Interviewer: What surface of the target does the binder cover?

Designer: The target is the N-terminal domain of a PadR transcription regulator, and the binder is a nanobody. The site takes in a loop, its flanking helices and part of the first helix. Every structure and outcome here is computed, and none is measured.

Interviewer: The target reads: MMRNIFMGFIRIHLLHHASEGEIFGAEMMAELRRHGYLISSGTLYPILHSLEKDGYLTRRDEVVRGKVRKYYRITEKGINALEDAKKKIQELTEEVM

The starting nanobody, numbered sequentially along its chain, reads: QVKLEESGGGLVQAGGSLRLSCAASERISSDYFMAWFRQAPGAEREFVAVIFWSDGDTYYADSVKGRFTISRDNAKVTVYLQMNNLKREDTAVYFCAVGRDIIPVSPNPPLIYWGQGTQVTVSS

Here is the predicted structure of the unmutated complex.
Amino acid sequence: MMRNIFMGFIRIHLLHHASEGEIFGAEMMAELRRHGYLISSGTLYPILHSLEKDGYLTRRDEVVRGKVRKYYRITEKGINALEDAKKKIQELTEEVM
Amino acid sequence: QVKLEESGGGLVQAGGSLRLSCAASERISSDYFMAWFRQAPGAEREFVAVIFWSDGDTYYADSVKGRFTISRDNAKVTVYLQMNNLKREDTAVYFCAVGRDIIPVSPNPPLIYWGQGTQVTVSS
Repeated sequence: MMRNIFMGFIRIHLLHHASEGEIFGAEMMAELRRHGYLISSGTLYPILHSLEKDGYLTRRDEVVRGKVRKYYRITEKGINALEDAKKKIQELTEEVM
Repeated sequence: QVKLEESGGGLVQAGGSLRLSCAASERISSDYFMAWFRQAPGAEREFVAVIFWSDGDTYYADSVKGRFTISRDNAKVTVYLQMNNLKREDTAVYFCAVGRDIIPVSPNPPLIYWGQGTQVTVSS
């Protein structure tokens, strides 16, 4: 149960940061760890891929120093999902806090 | 169920060094981490350091950054904590932990298996 809840929180973090500009995996790993989520590339990159596959993010690839770096941008569907999540977060906070 | 055996604790003077070891009873999957937490008398257990099994990446609490180093031996399924420049505030029971790599850093994170702990005492 708790892992699934934290997976949901991580998705919201990713959408929020993607709403502020393009993001990439290494940047997001550092940001999530700063918020106290113990997360590896083996966990984070599938989450980013899932968000892109489901239409919440779009991806572009760029070769940086001989390696492919995947940059993600939020879509309109992603923005709408983030706003809905923010409403539910507010409701949950008022109920349980 | 993974069992953890910690060793290497003891009494050391301030400024000194200790090396803790923790061996897991069986191989762990790549989506797991091994970590060290500590608990001083009368305090909540706090995060110290983590190493992720998928890529060997590490992360440290601010209070130990630059003084402690976590490392691993994949063949032995063993994690180490090298503690240098020890201070009195480092006195605690140190717990080895293994868990999944998406758990928030908290005093009692779910889905974590704990060792029995090893005492580290730093004297002046």

Can Tyr59 to Trp, in CDR2, out-bind this first incumbent?

Designer: No, it is predicted to tie. Neither version has a reliable placement on the target, so no contacts explain the result.

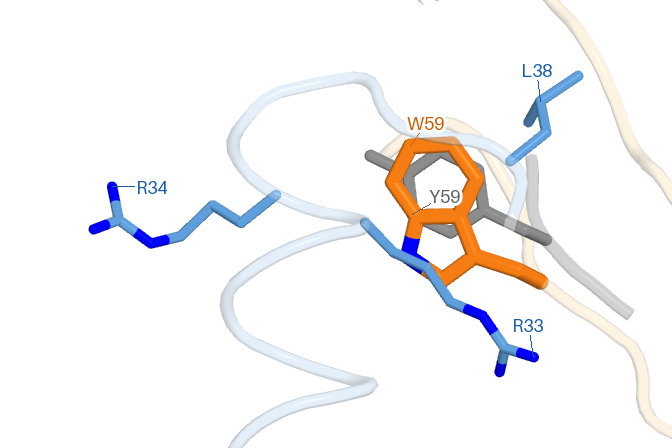
Tyr59 to Trp, with the old side chain gray, the new one orange, and target Arg33, Arg34 and Leu38 blue. Each close-up shows one of several predicted models, with close polar atoms joined by dashes; the discussion ignores those that don't recur across predictions.

Interviewer: Is binding better after Phe33 to Trp in CDR1 plus Phe52 to Leu in CDR2, or not?

Designer: It's predicted to be worse. One ring grows and another disappears, but the placement remains uncertain and this step cannot separate their effects.

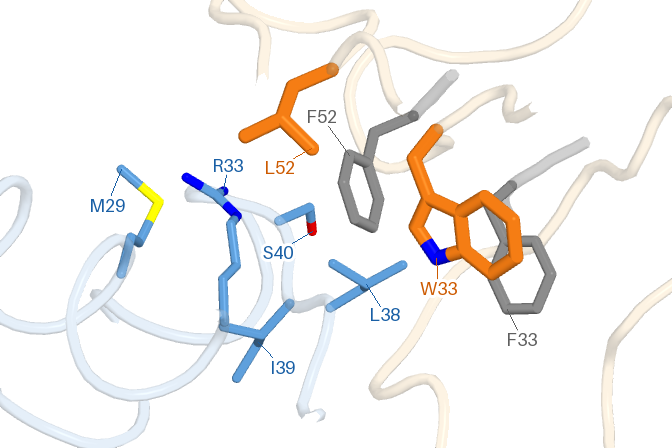
Phe33 to Trp and Phe52 to Leu, with target Met29, Arg33 and Leu38 to Ser40.

Interviewer: Does Phe52 to Leu alone gain or lose affinity?

Designer: It loses predicted affinity. That suggests the ring matters, though there are still no dependable contacts to say why.

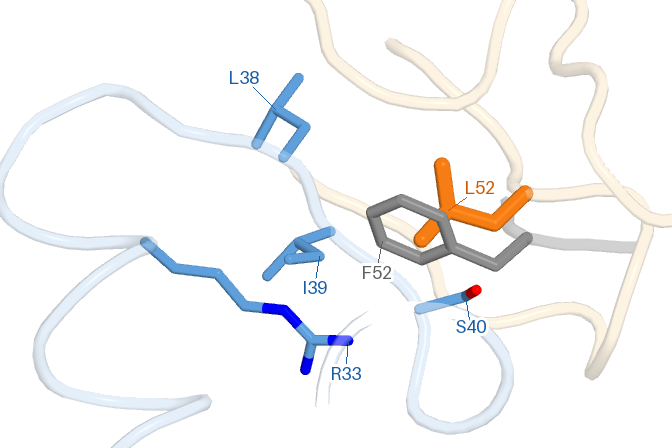
Phe52 to Leu, with target Arg33, Leu38, Ile39 and Ser40.

Interviewer: Does Phe52 to Val, with Val105 to Ile in CDR3, bind more tightly?

Designer: No, less tightly in the model, and again without a clear docking position. Losing the ring could account for it, but Ile105 may contribute. The starting design stays.

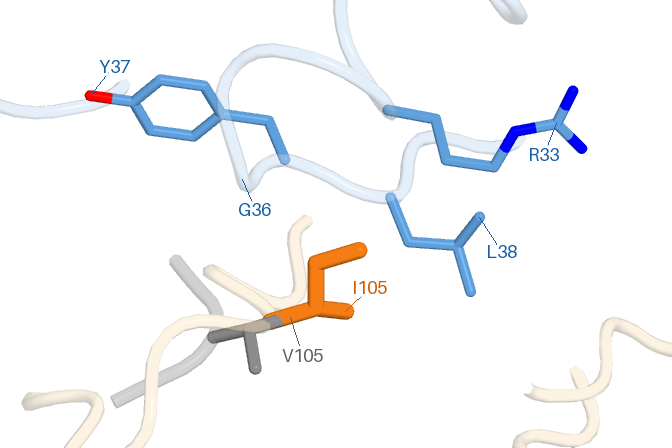
Val105 to Ile, with target Arg33, Gly36, Tyr37 and Leu38.

Interviewer: Which way does affinity move with Ile103 to Thr and Pro104 to Val, both in CDR3?

Designer: Upward, by prediction, and this becomes the incumbent. A defined complex now emerges. Thr103 lies against target Leu38, their backbones hydrogen-bonded, while Val104 meets the rings of target Phe6 and Tyr37. CDR3 seems to have found a fit along the target loop, though neither mutation can take the credit alone.

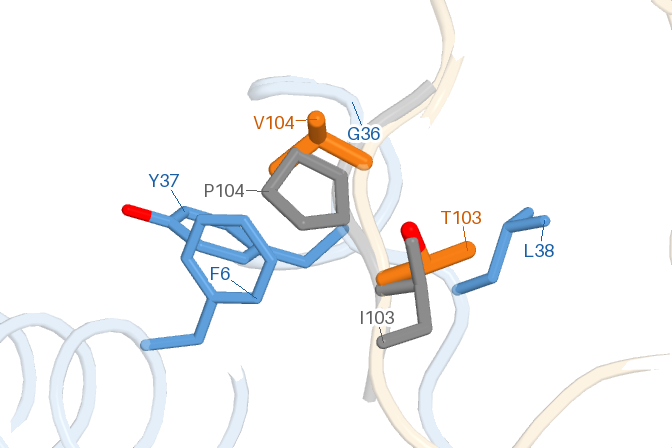
Ile103 to Thr and Pro104 to Val, with target Phe6, Gly36, Tyr37 and Leu38.

Interviewer: Can Ile102 to Gly, next door, out-bind the new incumbent?

Designer: Yes, it is predicted to, and it carries forward. Ile102 rests against target Met7, Ile10, Ile39 and Thr43. Glycine gives up that mostly hydrophobic contact and makes a backbone hydrogen bond to target Leu38. I infer that dropping the side chain lets the backbones approach, which is worth more here than the lost packing.

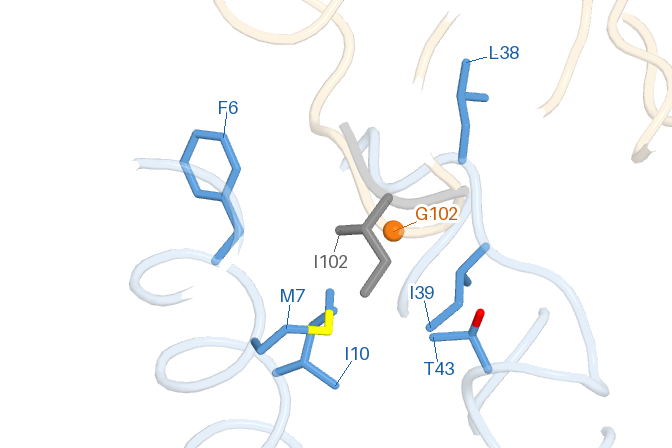
Ile102 to Gly, with target Phe6, Met7, Ile10, Leu38, Ile39 and Thr43.

Interviewer: Is binding better after the CDR3 mutations Asp101 to Leu and Val104 to Ser?

Designer: No, it's predicted to be far worse, and the defined complex is lost. Asp101 hydrogen-bonds to target Ser40 and Thr43, and through its backbone to target Arg3. Leucine's side chain cannot make such bonds, and serine offers little nonpolar surface to target Phe6 and Tyr37. Either change could be responsible, so both are dropped.

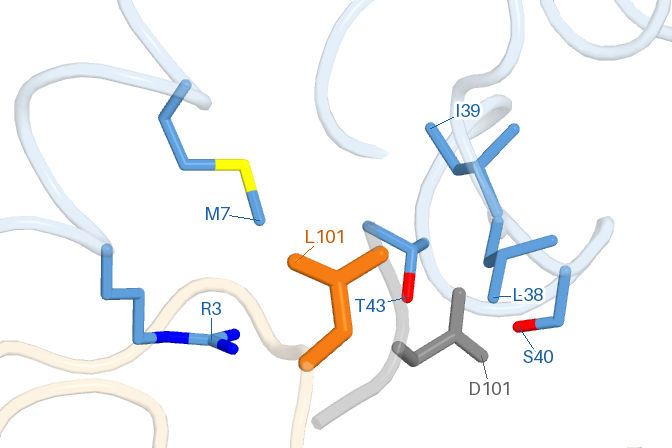
Asp101 to Leu, with target Arg3, Ile39, Ser40 and Thr43.

Interviewer: Does Val104 to Pro, restoring the original residue, gain or lose affinity?

Designer: It gains in the prediction and becomes the incumbent. Proline touches target Phe6 and Tyr37 just as valine does, while binder Pro110 and Leu111 lose touch with target Met2 and Arg3, respectively. The contacts don't explain the gain. Perhaps proline's rigid ring steadies CDR3 now that Gly102 and Thr103 are present.

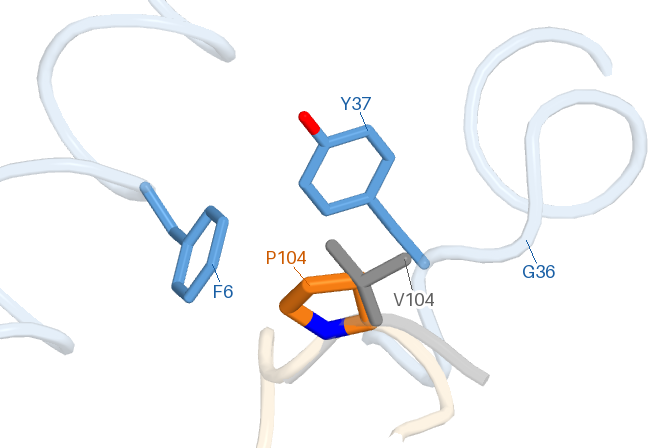
Val104 to Pro, with target Phe6, Gly36 and Tyr37.

Interviewer: Does Val105 to Ala bind more tightly than that?

Designer: No, about as tightly in the model, so valine stays. Both residues touch target Leu38 and bond backbone to backbone with target Gly36, a link that needs no particular side chain. Binder Leu111 also picks up target Met2 and Arg3, without evident benefit.

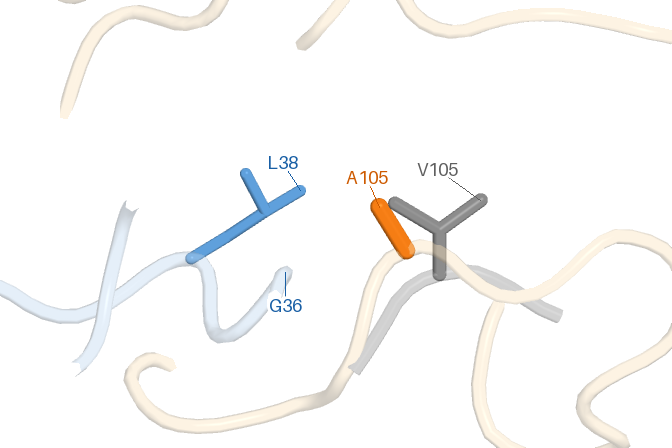
Val105 to Ala, with target Gly36 and Leu38.

Interviewer: Where does affinity go with Pro110 to Leu, further along CDR3?

Designer: Predicted affinity stays put, and so does the incumbent. Neither residue holds a lasting contact with the target in this comparison, which may explain the tolerance. Neighboring Leu111 does reach target Met2.

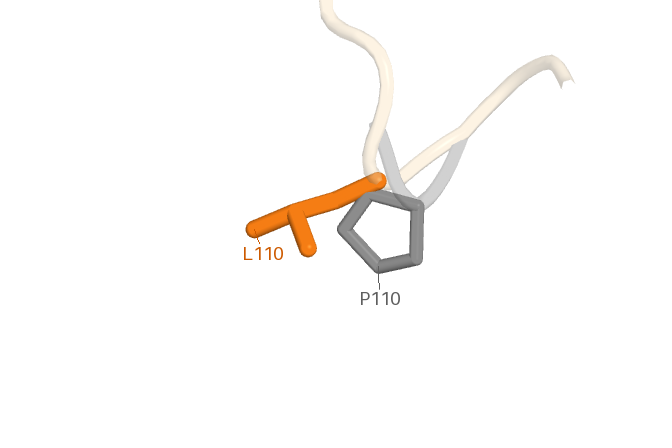
Pro110 to Leu, with no target residue near enough to draw.

Interviewer: Can Pro107 to Gln, also in CDR3, out-bind the incumbent?

Designer: No, it falls short in the prediction. Neither residue engages the target steadily, yet binder Phe52 loses its contact with target Arg33, and binder Asp57 loses its salt bridge to that arginine. The effect looks indirect, perhaps a change in loop shape that shifts how the nanobody sits.

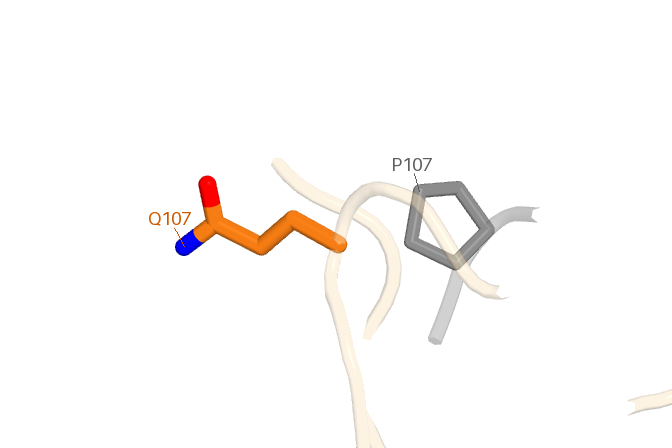
Pro107 to Gln, with the old binder laid onto the new pose and no target residue close enough to draw.

Interviewer: Is binding better after Leu111 to Phe, near the end of CDR3?

Designer: Not better; it's predicted to be about unchanged, so leucine stays. Leucine touches target Phe6, and the larger ring reaches target Met2 and Arg3 as well. Extra contact near the target's N-terminus seems to buy little.

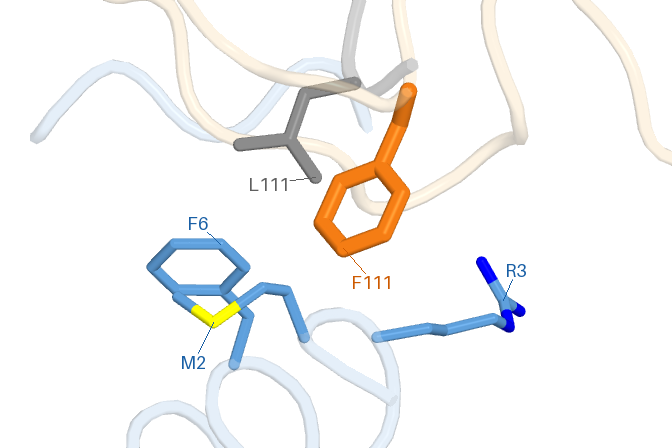
Leu111 to Phe, with target Met2, Arg3 and Phe6.

Interviewer: Back in CDR2, does Phe52 to Ser with Tyr59 to Gln gain or lose affinity?

Designer: It suffers a large predicted loss. Phe52 spreads across target Arg33, Leu38, Ile39 and Ser40, whereas serine only grazes Ser40. Tyr59 leans on target Arg33, and glutamine instead hydrogen-bonds to that arginine and the target Ile39 backbone. Binder Asp57 loses its salt bridge, and Thr103 its backbone bond. New contacts, including framework Phe37 with target Leu38 and Phe47 with target Arg33, don't compensate. Removing both rings probably reseats the interface.

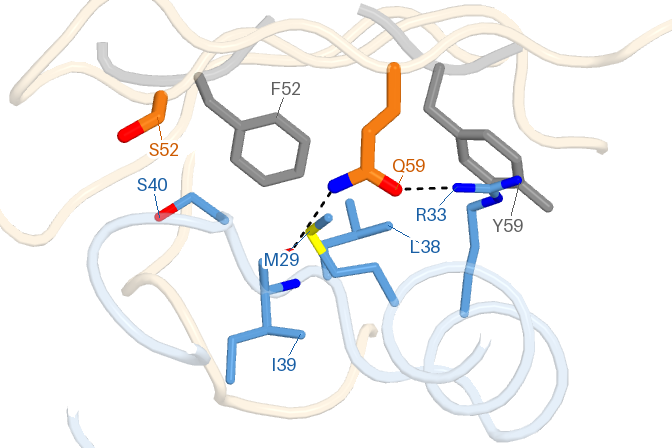
Phe52 to Ser and Tyr59 to Gln, with target Met29, Arg33 and Leu38 to Ser40.

Interviewer: Does Phe52 to Ile with Gly102 to Ile bind more tightly?

Designer: No, far less tightly by prediction, with no trustworthy placement left. The broad ring in CDR2 is gone, and bulk returns where glycine bonds to the target Leu38 backbone. Earlier steps make both mutations suspect, but their shares are unknown.

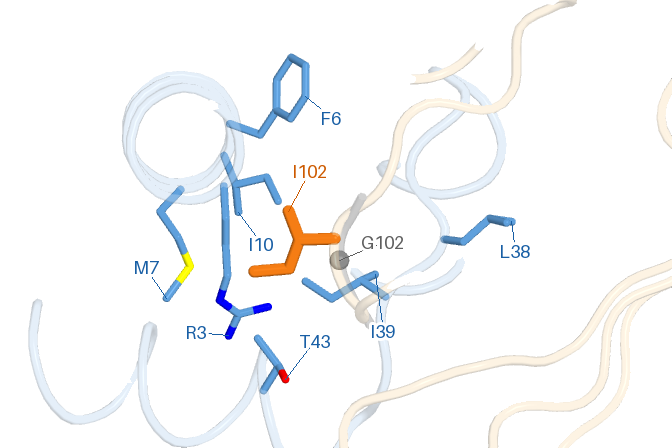
Gly102 to Ile, with target Phe6, Met7, Ile10, Leu38, Ile39 and Thr43.

Interviewer: Which way does affinity move with Phe52 to Tyr and Asp101 to Asn?

Designer: Downward in the model, so the incumbent stands. Tyr52 adds a hydrogen bond to the target Ile39 backbone but leaves target Arg33. Asn101 keeps aspartate's hydrogen-bond partners but loses the charge and the close fit against target Ile39 and Thr43. The Asp57 salt bridge and Thr103 backbone bond disappear again, despite new contacts from binder Phe37, Phe47 and Asp57. Even these conservative changes seem to shift the fit, though I can't single one out.

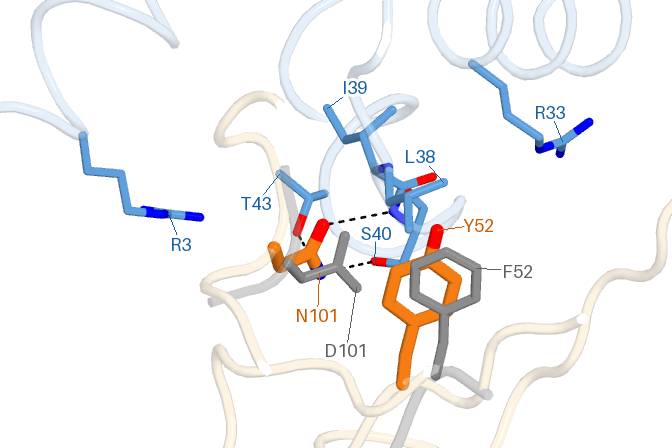
Phe52 to Tyr and Asp101 to Asn, with target Arg3, Arg33, Leu38 to Ser40 and Thr43.

Interviewer: Can Pro107 to Gln together with Ile112 to Leu, both in CDR3, out-bind the incumbent?

Designer: Yes, it is predicted to, and both are kept. Neither position makes steady target contact before or after, and binder Leu111 loses target Phe6, so contacts offer no explanation. Since Gln107 alone does worse, Leu112 makes the difference in this pairing, perhaps through loop shape. Its effect without Gln107 is unknown.

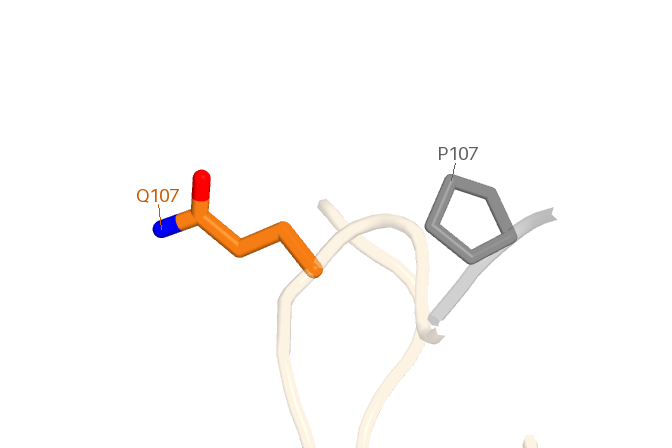
Pro107 to Gln, with the old binder laid onto the new pose and the target too distant to draw.

Interviewer: Which design comes out best overall?

Designer: That one, carrying Ile102 to Gly, Ile103 to Thr, Pro107 to Gln and Ile112 to Leu. Its predicted binding is far better than the start's, though the modelled interface is only moderately confident.

Its sequence is: QVKLEESGGGLVQAGGSLRLSCAASERISSDYFMAWFRQAPGAEREFVAVIFWSDGDTYYADSVKGRFTISRDNAKVTVYLQMNNLKREDTAVYFCAVGRDGTPVSQNPPLLYWGQGTQVTVSS

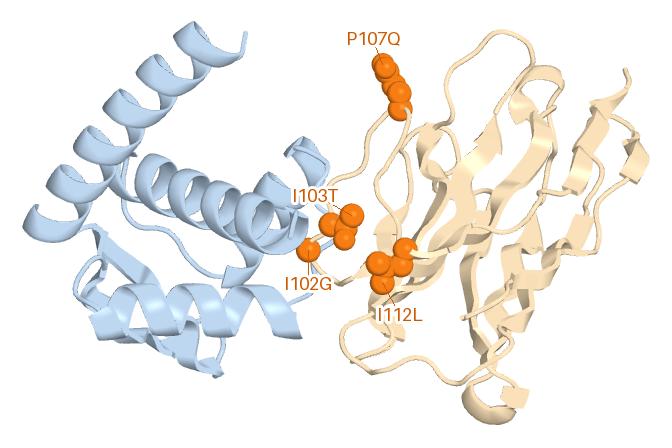
The whole final complex, with the target pale blue, the binder pale orange and side chains that differ from the start as orange spheres.

Interviewer: So what does this target want from a binder?

Designer: The predictions favor a CDR3 that runs along the target loop backbone to backbone, with Gly102 and Thr103 bonding to target Leu38, and valine or alanine at 105 bonding to target Gly36. At one end they favor Asp101, hydrogen-bonded to target Ser40 and Thr43, and toward the other a compact, rigid Pro104 against target Phe6 and Tyr37.

They also favor hydrophobic cover for target Leu38, from binder Phe33, Phe47, Val50 and Phe52. Phe52 joins Tyr59 and the acidic Asp57 around target Arg33, and every variant replacing it is predicted to bind worse, though most carry another mutation too.

The predictions argue against bulk at binder position 102, replacing Asp101 or Phe52, and introducing Gln107 without Leu112. They give no reward for larger side chains at 110 or 111.